User: The target is a carrier domain-containing protein from Pseudonocardiaceae, possibly just one domain of it: MPRTDEIKEWVVRNFAPDVTAAELPDDYDLLASGLITSLSLVRLVTGLAAEFDVDIDAADLRPDYFRSVSTIAEFLGATPQPQA

The starting binder is a nanobody: DVQLVESGGGLVHPGGSLRLSCAASGRTFSNHDMGWFRQAPGKDREFVAAIDWSGDETYYADSVQGRFTISRDNDKNSVYLQMNSLKPEDTAVYYCAAIDFYYYSGEEYFQIYWGRGTQVTVSS

In silico complex, binder last:
């Protein structure tokens, strides 16, 4: 299953339950649209770490990493998984 | 740096109430959006509630909507979680969180601060 599709379905389920994954473009700006605010950014980051099994403590965090499903996919692919 | 200390946890019977507090120290508290998360044994940390820096906007997880209320008092550098109608599935360590945005070399970054956690146990 493409990872971008998994991320999109997760984002829609948790932050935009009134739309379908097909209605959300991969490059839709989640930050500028107001769908993800600073209030929900903590929830987004911690949820992504748990759902996709990545270690977010290993990187400096930039809002730009979470701007769209596409940039989230790039961030998750570039971030080490939590290993003992 | 921002330091967060949670308090108010304890043992309570189902249907009971608890009020959690989170006291912030360090940098100016009124600039930070705040939230509560929880983690039960063997589970991932999950979102509970959040409140913006001004106190005007609040958000809740579906599982706590209508039972929990988040609030803040910027004069006391504190955020609160009033938990009513508690259920055994609310049993967890509750963590306070704050988000801080900063700029470095013209780029925007953010950091998430976590408290040490306070245990809430709902048991008959």
């Amino acid at each position: 299953m493409p990872r971008t599709d998994e991320i999109k379905e997760w984002v829609v389920r948790n932050f935009a339950p009134d739309v379908t994954a097909a209605e959300l473009p991969d490059d839709y700006d989640l930050l500028a649209s107001g769908l993800i605010t600073s209030l929900s950014l903590v929830r987004l980051v911690t949820g992504l770490a748990a759902e996709f099994d990545v270690d977010i403590d290993a990187a400096d965090l930039r809002p730009d990493y979470f701007r769209s499903v596409s940039t989230i996919a790039e961030f998750l692919g570039a971030t080490p998984q939590p290993q003992a | 740096d921002v330091q967060l200390v949670e308090s108010g946890g304890g043992l309570v019977h189902p249907g009971g109430s608890l009020r959690l507090s989170c006291a912030a120290s360090g940098r100016t508290f009124s600039n930070h959006d705040m939230g509560w998360f929880r983690q039960a044994p063997g589970k991932d940390r999950e979102f509970v509630a959040a409140i913006d820096w001004s106190g005007d906007e609040t958000y809740y997880a579906d599982s706590v909507q209508g039972r929990f209320t988040i609030s803040r008092d910027n004069d006391k550098n504190s955020v609160y979680l009033q938990m009513n109608s508690l259920k055994p599935e609310d049993t967890a360590v509750y963590y306070c969180a704050a988000i801080d945005f900063y700029y470095y070399s013209g780029e925007e970054y953010f950091q998430i601060y976590w408290g040490r956690g306070t245990q809430v146990t709902v048991s008959s």

Where do they meet?

Reply: The nanobody covers a largely hydrophobic helical face of the target, from Ser38 to Thr46, and the nearby stretch from Asp60 to Pro63, using mainly CDR3 and framework residues. Numbering runs sequentially along each chain, with no antibody scheme. All structures and outcomes here are computed predictions, not measurements.

Each step makes substitutions in the binder and is compared with the parent sequence, the best design up to that point.

User: What does Glu107Ile do? This CDR3 glutamate forms a salt bridge with target Arg62 and lies near target Asp64.

Reply: Predicted binding is improved, and the variant becomes the parent sequence. Ile107 rests against Arg62. Nonpolar contact and relief from Asp64's like charge probably outweigh the lost salt bridge.

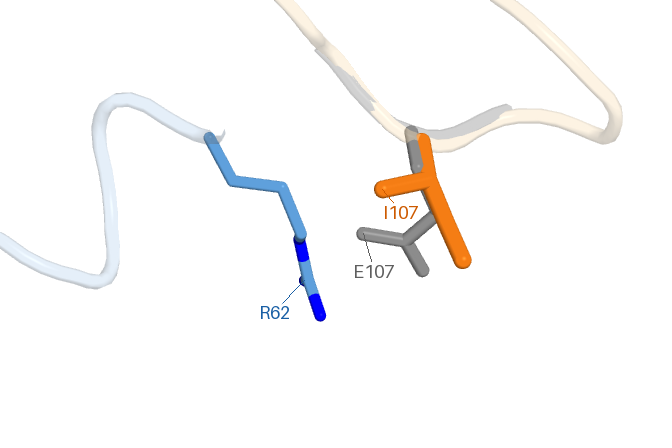
Glu107Ile beside target Arg62, with the old side chain gray, the new one orange and target residues blue. These views use one predicted model apiece and draw its polar contacts as dashes; the text goes by what most predictions agree on, which may be fewer bonds.

User: What about Tyr59Gly + Tyr109Leu + Phe110Leu? Tyr59 in CDR2 touches target Leu39. In CDR3, Tyr109 meets target Asp60 and Arg62, while Phe110 sits among target Leu41, Val45, Leu61, Arg62, Pro63 and Phe66.

Reply: The variant is far less likely to bind, by the model. Gly59 hardly reaches Leu39, Leu109 loses Asp60, and Leu110 keeps only Leu61, including their backbone hydrogen bond. Lost packing is the likely cause, though no substitution is isolated.

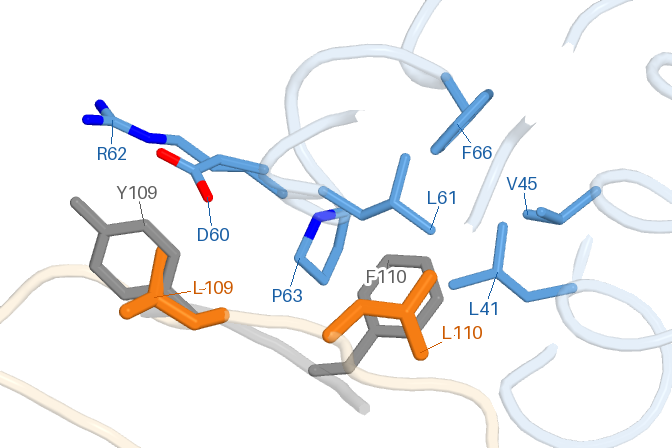
Phe110Leu and Tyr109Leu with target Leu41, Val45, Asp60 to Pro63, and Phe66.

User: And Tyr109Lys, replacing the ring that lies on target Asp60 and Arg62?

Reply: Predicted binding is essentially unchanged, so the parent sequence stays. Lysine keeps both contacts and forms a salt bridge with Asp60, but nearby Arg62 is also positive, which may cancel the gain.

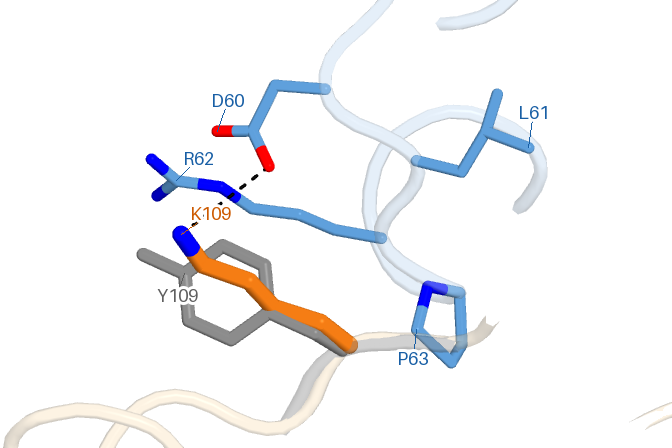
Tyr109Lys beside target Asp60, Leu61, Arg62 and Pro63.

User: How does Asp33Ser + Ile51Asp + Phe110Ser fare? Asp33 in CDR1 hydrogen-bonds to target Ser38 and the Leu39 backbone, Ile51 in CDR2 grazes Leu39, and Phe110 fills the hydrophobic pocket by target Leu61.

Reply: The combination is predicted to be severely damaging. The model cannot place the binder reliably, so there are no new contacts to read. Serine probably leaves the pocket empty, and a charge at 51 could disturb the nanobody's fold.

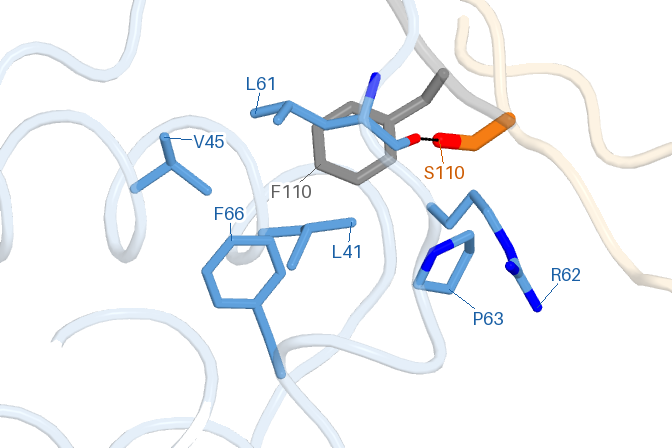
Phe110Ser with target Leu41, Val45, Leu61, Arg62, Pro63 and Phe66.

User: What happens with Ala50Asn, where a small CDR2 side chain touches target Leu39?

Reply: This design is more likely to bind, by the model, and is carried forward. Asn50 keeps the contact and adds a hydrogen bond to the Leu39 backbone. Its amide seems to reach a polar group that alanine's methyl cannot satisfy.

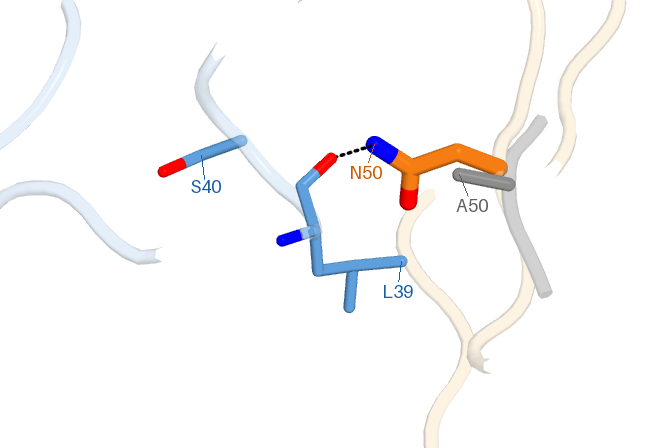
Ala50Asn beside target Leu39 and Ser40.

User: How does Tyr109Lys behave in this parent sequence, where the tyrosine touches only target Arg62?

Reply: It is predicted to be tolerated, with no clear gain, and is not kept. Lys109 again pairs with target Asp60 while lying against Arg62, so attraction and repulsion plausibly balance.

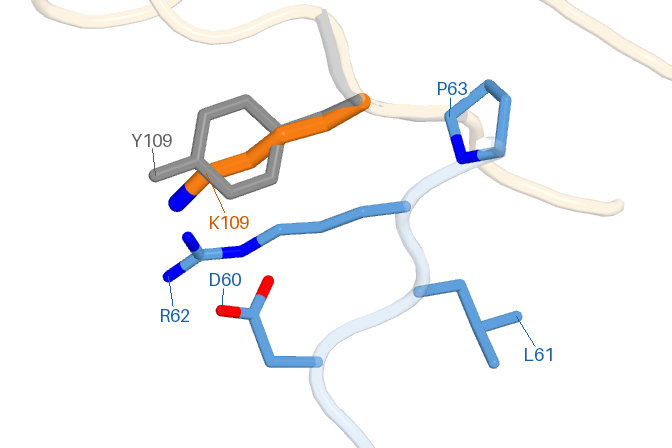
Tyr109Lys with the target stretch from Asp60 to Pro63.

User: What comes of Asp33Val + Tyr59Gln + Phe101Ser? Asp33 bonds to target Ser38 and Leu39, Tyr59 now leans on target Arg43, and Phe101 in CDR3 contacts target Ser38, Leu41 and Pro63.

Reply: Predicted binding is sharply reduced. Val33 touches Leu39 but cannot make the hydrogen bonds, Gln59 shifts to target Leu39 and Ser40, and Ser101 has no stable partner. Polar and aromatic contacts disappear together, so either loss could be responsible.

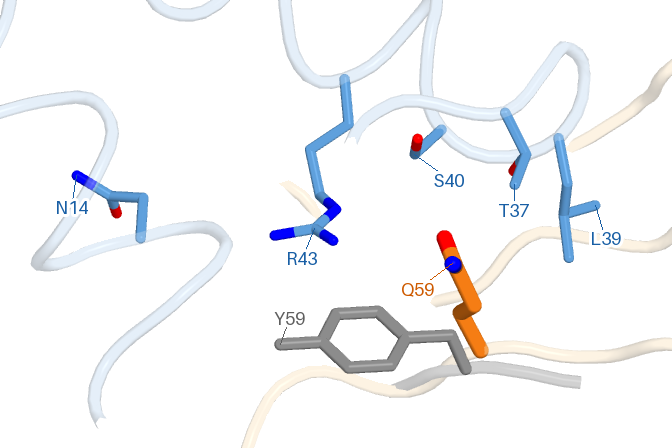
Tyr59Gln among target Asn14, Thr37, Leu39, Ser40 and Arg43.

User: And Ile112Phe? This CDR3 isoleucine sits against target Val42, Val45 and Leu61.

Reply: By the model, the variant is much less likely to bind. The ring keeps those contacts and reaches target Thr46 and Ile56, while binder Phe37 loses target Arg43. The contacts do not readily explain so large a drop, although crowding near binder Phe110 is possible.

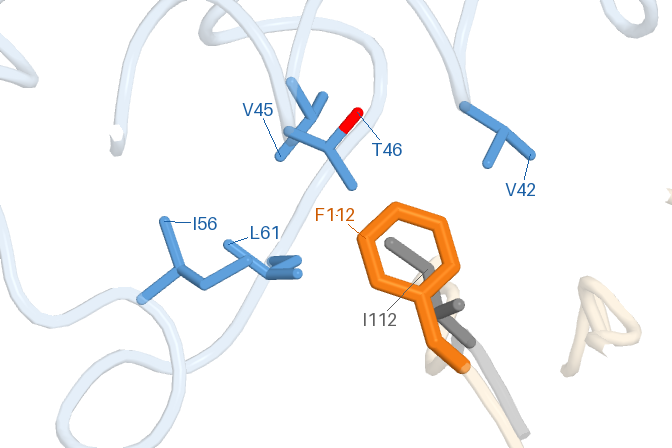
Ile112Phe with target Val42, Val45, Thr46, Ile56 and Leu61.

User: What about Asp33Tyr + Phe101Met + Ile112Asn? The original residues respectively contact target Ser38 and Leu39; Ser38, Leu41 and Pro63; and Val42, Val45 and Leu61.

Reply: Together they are predicted to be very damaging, and no dependable binding arrangement emerges. Tyrosine may be too bulky at 33, and asparagine too polar for the surface facing 112, but their effects cannot be separated.

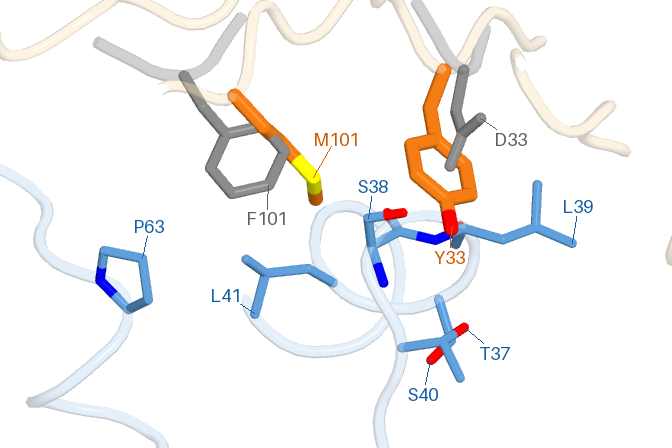
Asp33Tyr and Phe101Met, overlaid on the parent sequence's pose, near target Thr37 to Leu41 and Pro63.

User: What does Phe110Gly do, removing the ring from the pocket around target Leu41, Val45 and Leu61?

Reply: Predicted binding is greatly reduced. Only the backbone hydrogen bond to Leu61 survives there, and binder Ile99 and Ile112 lose target Leu41 and Val42 respectively. This single substitution suggests that filling the pocket also steadies neighboring contacts.

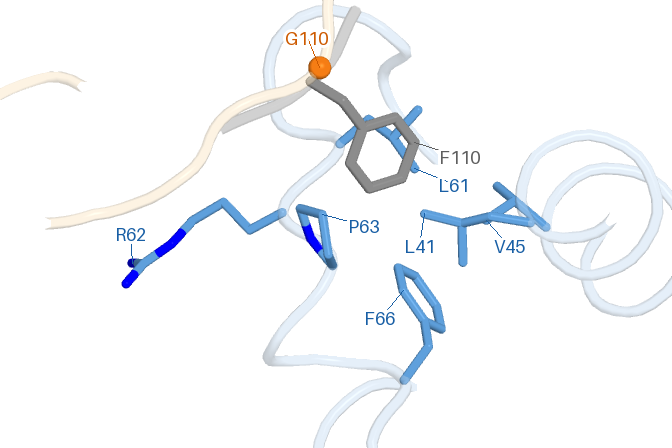
Phe110Gly with target Leu41, Val45, Leu61 to Pro63, and Phe66.

User: How about Asp33Leu + Asp52Ser + Tyr109Arg? Asp33 bonds to target Ser38 and Leu39, Asp52 in CDR2 touches Leu39, and Tyr109 rests on target Arg62.

Reply: This variant is less likely to bind, by the model. Leu33 touches both partners without hydrogen bonds, Ser52 almost loses Leu39, and Arg109 pairs with target Asp60 beside Arg62. Since lysine makes a similar trade at 109 without a predicted cost, the losses around Leu39 are the likelier, though unproven, cause.

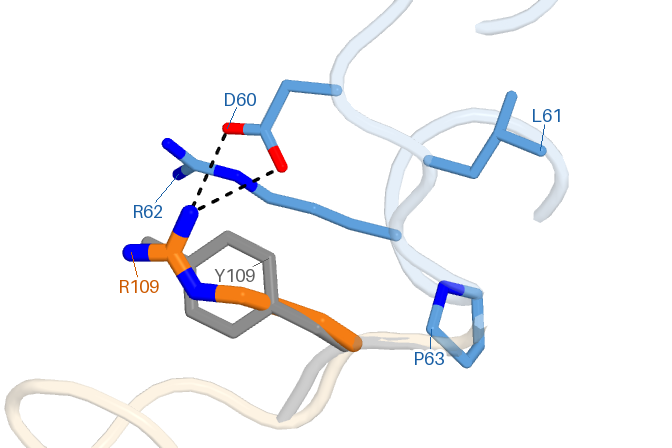
Tyr109Arg beside target Asp60, Leu61, Arg62 and Pro63.

User: And Tyr59Phe + Ile107Pro + Phe110Val? Tyr59 contacts target Arg43, Ile107 contacts target Arg62, and Phe110 occupies the pocket.

Reply: The model predicts this set to be strongly damaging. Phe59 keeps Arg43, but Pro107 leaves Arg62, and Val110 loses target Val45, Phe66 and the backbone bond to Leu61. Valine may be too short, and proline may distort CDR3.

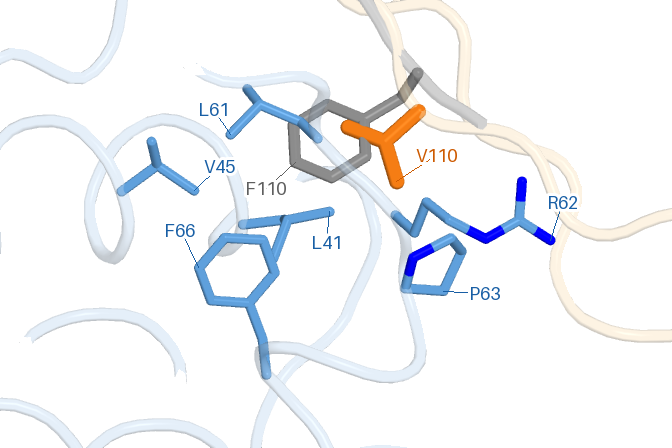
Phe110Val with target Leu41, Val45, Leu61, Arg62, Pro63 and Phe66.

User: What happens with Ile99Phe, at a CDR3 position touching target Leu41 and Val42?

Reply: Predicted binding is reduced. Phe99 retains only Val42, binder Phe37 loses target Val42 and Arg43, and binder Asp33 loses its bond to the target Leu39 backbone. The larger ring probably pushes the surfaces out of register.

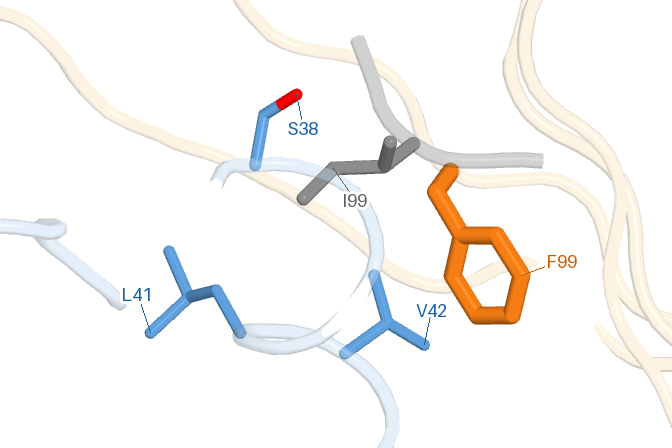
Ile99Phe beside target Ser38, Leu41 and Val42.

User: What about Tyr59Phe alone, where the tyrosine lies against target Arg43?

Reply: It is predicted to be tolerated, and the parent sequence stands. Phe59 keeps the Arg43 contact, so the hydroxyl appears dispensable here. That points to positions 107 and 110 for the damage in the earlier combination.

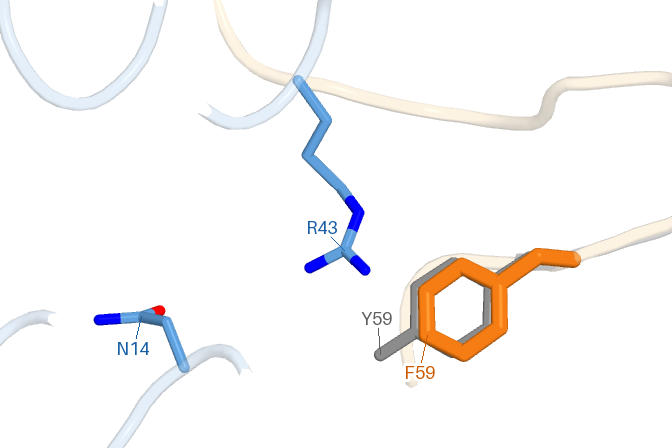
Tyr59Phe near target Asn14 and Arg43.

User: And Tyr109Leu alone, replacing the ring on target Arg62?

Reply: The design becomes less likely to bind, by the model. Leu109 still touches Arg62, so the contacts offer little explanation. Perhaps leucine lacks both tyrosine's flat face for arginine and lysine's compensating salt bridge.

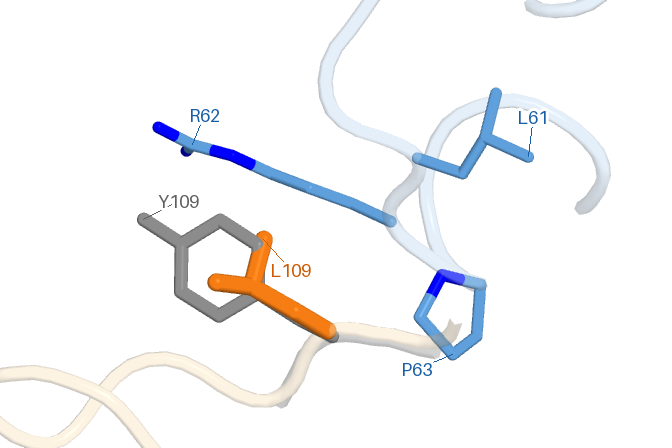
Tyr109Leu beside target Leu61, Arg62 and Pro63.

User: How does Asp52Phe + Glu108Leu + Phe110Leu fare? Asp52 touches target Leu39, Glu108 in CDR3 touches target Pro63, and Phe110 sits in the pocket.

Reply: Predicted binding is drastically reduced, and the binder finds no trustworthy position. Leu110 appears in an earlier damaging combination too, which raises suspicion about its fit, but it is not isolated in either.

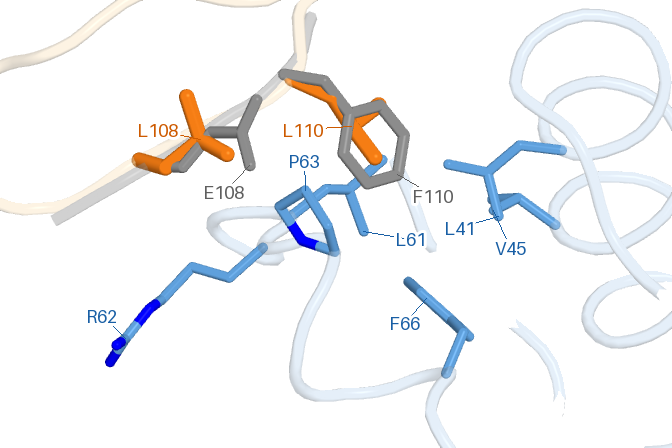
Phe110Leu and Glu108Leu near target Leu41, Val45, Leu61 to Pro63, and Phe66.

User: What does Glu57Ser do? This CDR2 glutamate only brushes target Leu39.

Reply: Predicted binding is about unchanged, and the substitution is not adopted. Ser57 is just as peripheral, so its size and charge probably matter little.

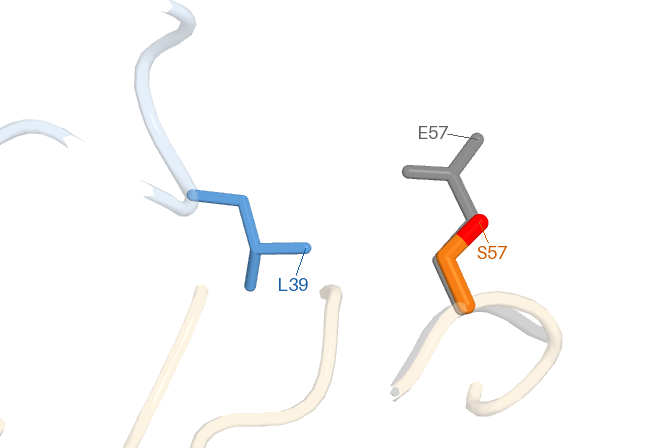
Glu57Ser near target Leu39.

User: And His32Tyr + Phe110Met + Ile112Phe? His32 in CDR1 has no lasting target contact, Phe110 fills the pocket, and Ile112 meets target Val42, Val45 and Leu61.

Reply: The combination is predicted to be advantageous and becomes the parent sequence. Met110 holds target Leu41, Val45, Leu61 and Pro63 and keeps the backbone bond, while Phe112 extends to target Thr46 and Ile56. Binder Phe47 gains target Val42 and binder Tyr59 gains target Leu39 and Ser40, though binder Asp33 loses its contacts.

Since Ile112Phe alone is predicted to be very damaging, flexible methionine may make room for the ring. Tyr32 stays off the target, but an indirect contribution cannot be excluded.

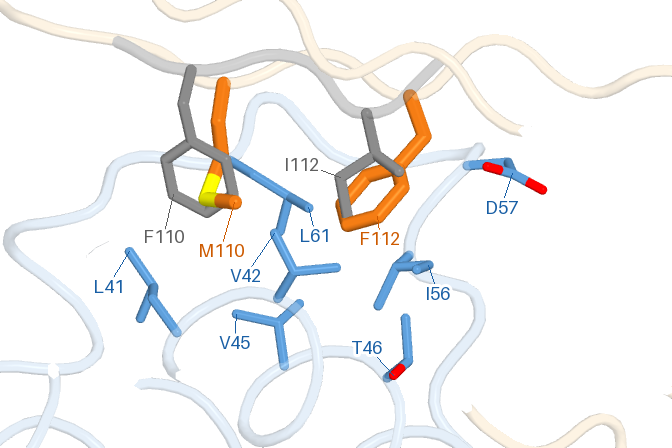
Phe110Met and Ile112Phe with target Leu41, Val42, Val45, Thr46, Ile56, Asp57 and Leu61.

User: Which design is best overall?

Reply: It carries His32Tyr + Ala50Asn + Glu107Ile + Phe110Met + Ile112Phe: DVQLVESGGGLVHPGGSLRLSCAASGRTFSNYDMGWFRQAPGKDREFVANIDWSGDETYYADSVQGRFTISRDNDKNSVYLQMNSLKPEDTAVYYCAAIDFYYYSGIEYMQFYWGRGTQVTVSS

By the model, it is far more likely to bind than the starting nanobody, and its interface is predicted with confidence.

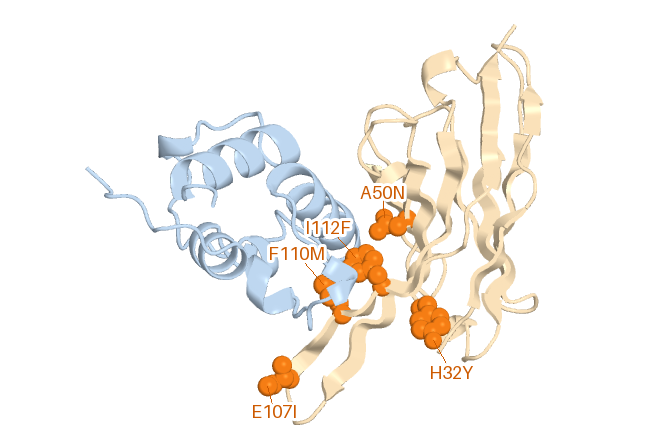
The final complex, with the target pale blue, the binder pale orange and side chains that differ from the start as orange spheres.

User: What does this target want from a binder?

Reply: The predictions favor hydrophobic filling of the patch around target Leu41, Val42, Val45 and Leu61. Binder positions 110 and 112 appear to work as a pair, either Phe with Ile or, better alongside Tyr32, Met with Phe, with the backbone at 110 bonded to Leu61. Position 99 prefers isoleucine to phenylalanine, and framework Phe37 and Phe47 cover the target helix.

At the edges, the model favors Asn50 bonded to the target Leu39 backbone, Ile107 against target Arg62, and tyrosine or lysine at 109. Either tyrosine or phenylalanine serves at 59 where compared, though the final design's Tyr59 also hydrogen-bonds to target Arg43.

The predictions argue against a small residue at 110, phenylalanine at both 110 and 112, leucine at 109, and a negative charge at 107 near target Asp64. Replacing binder Asp33 or Phe101 calls for caution, although the evidence there comes only from combined substitutions.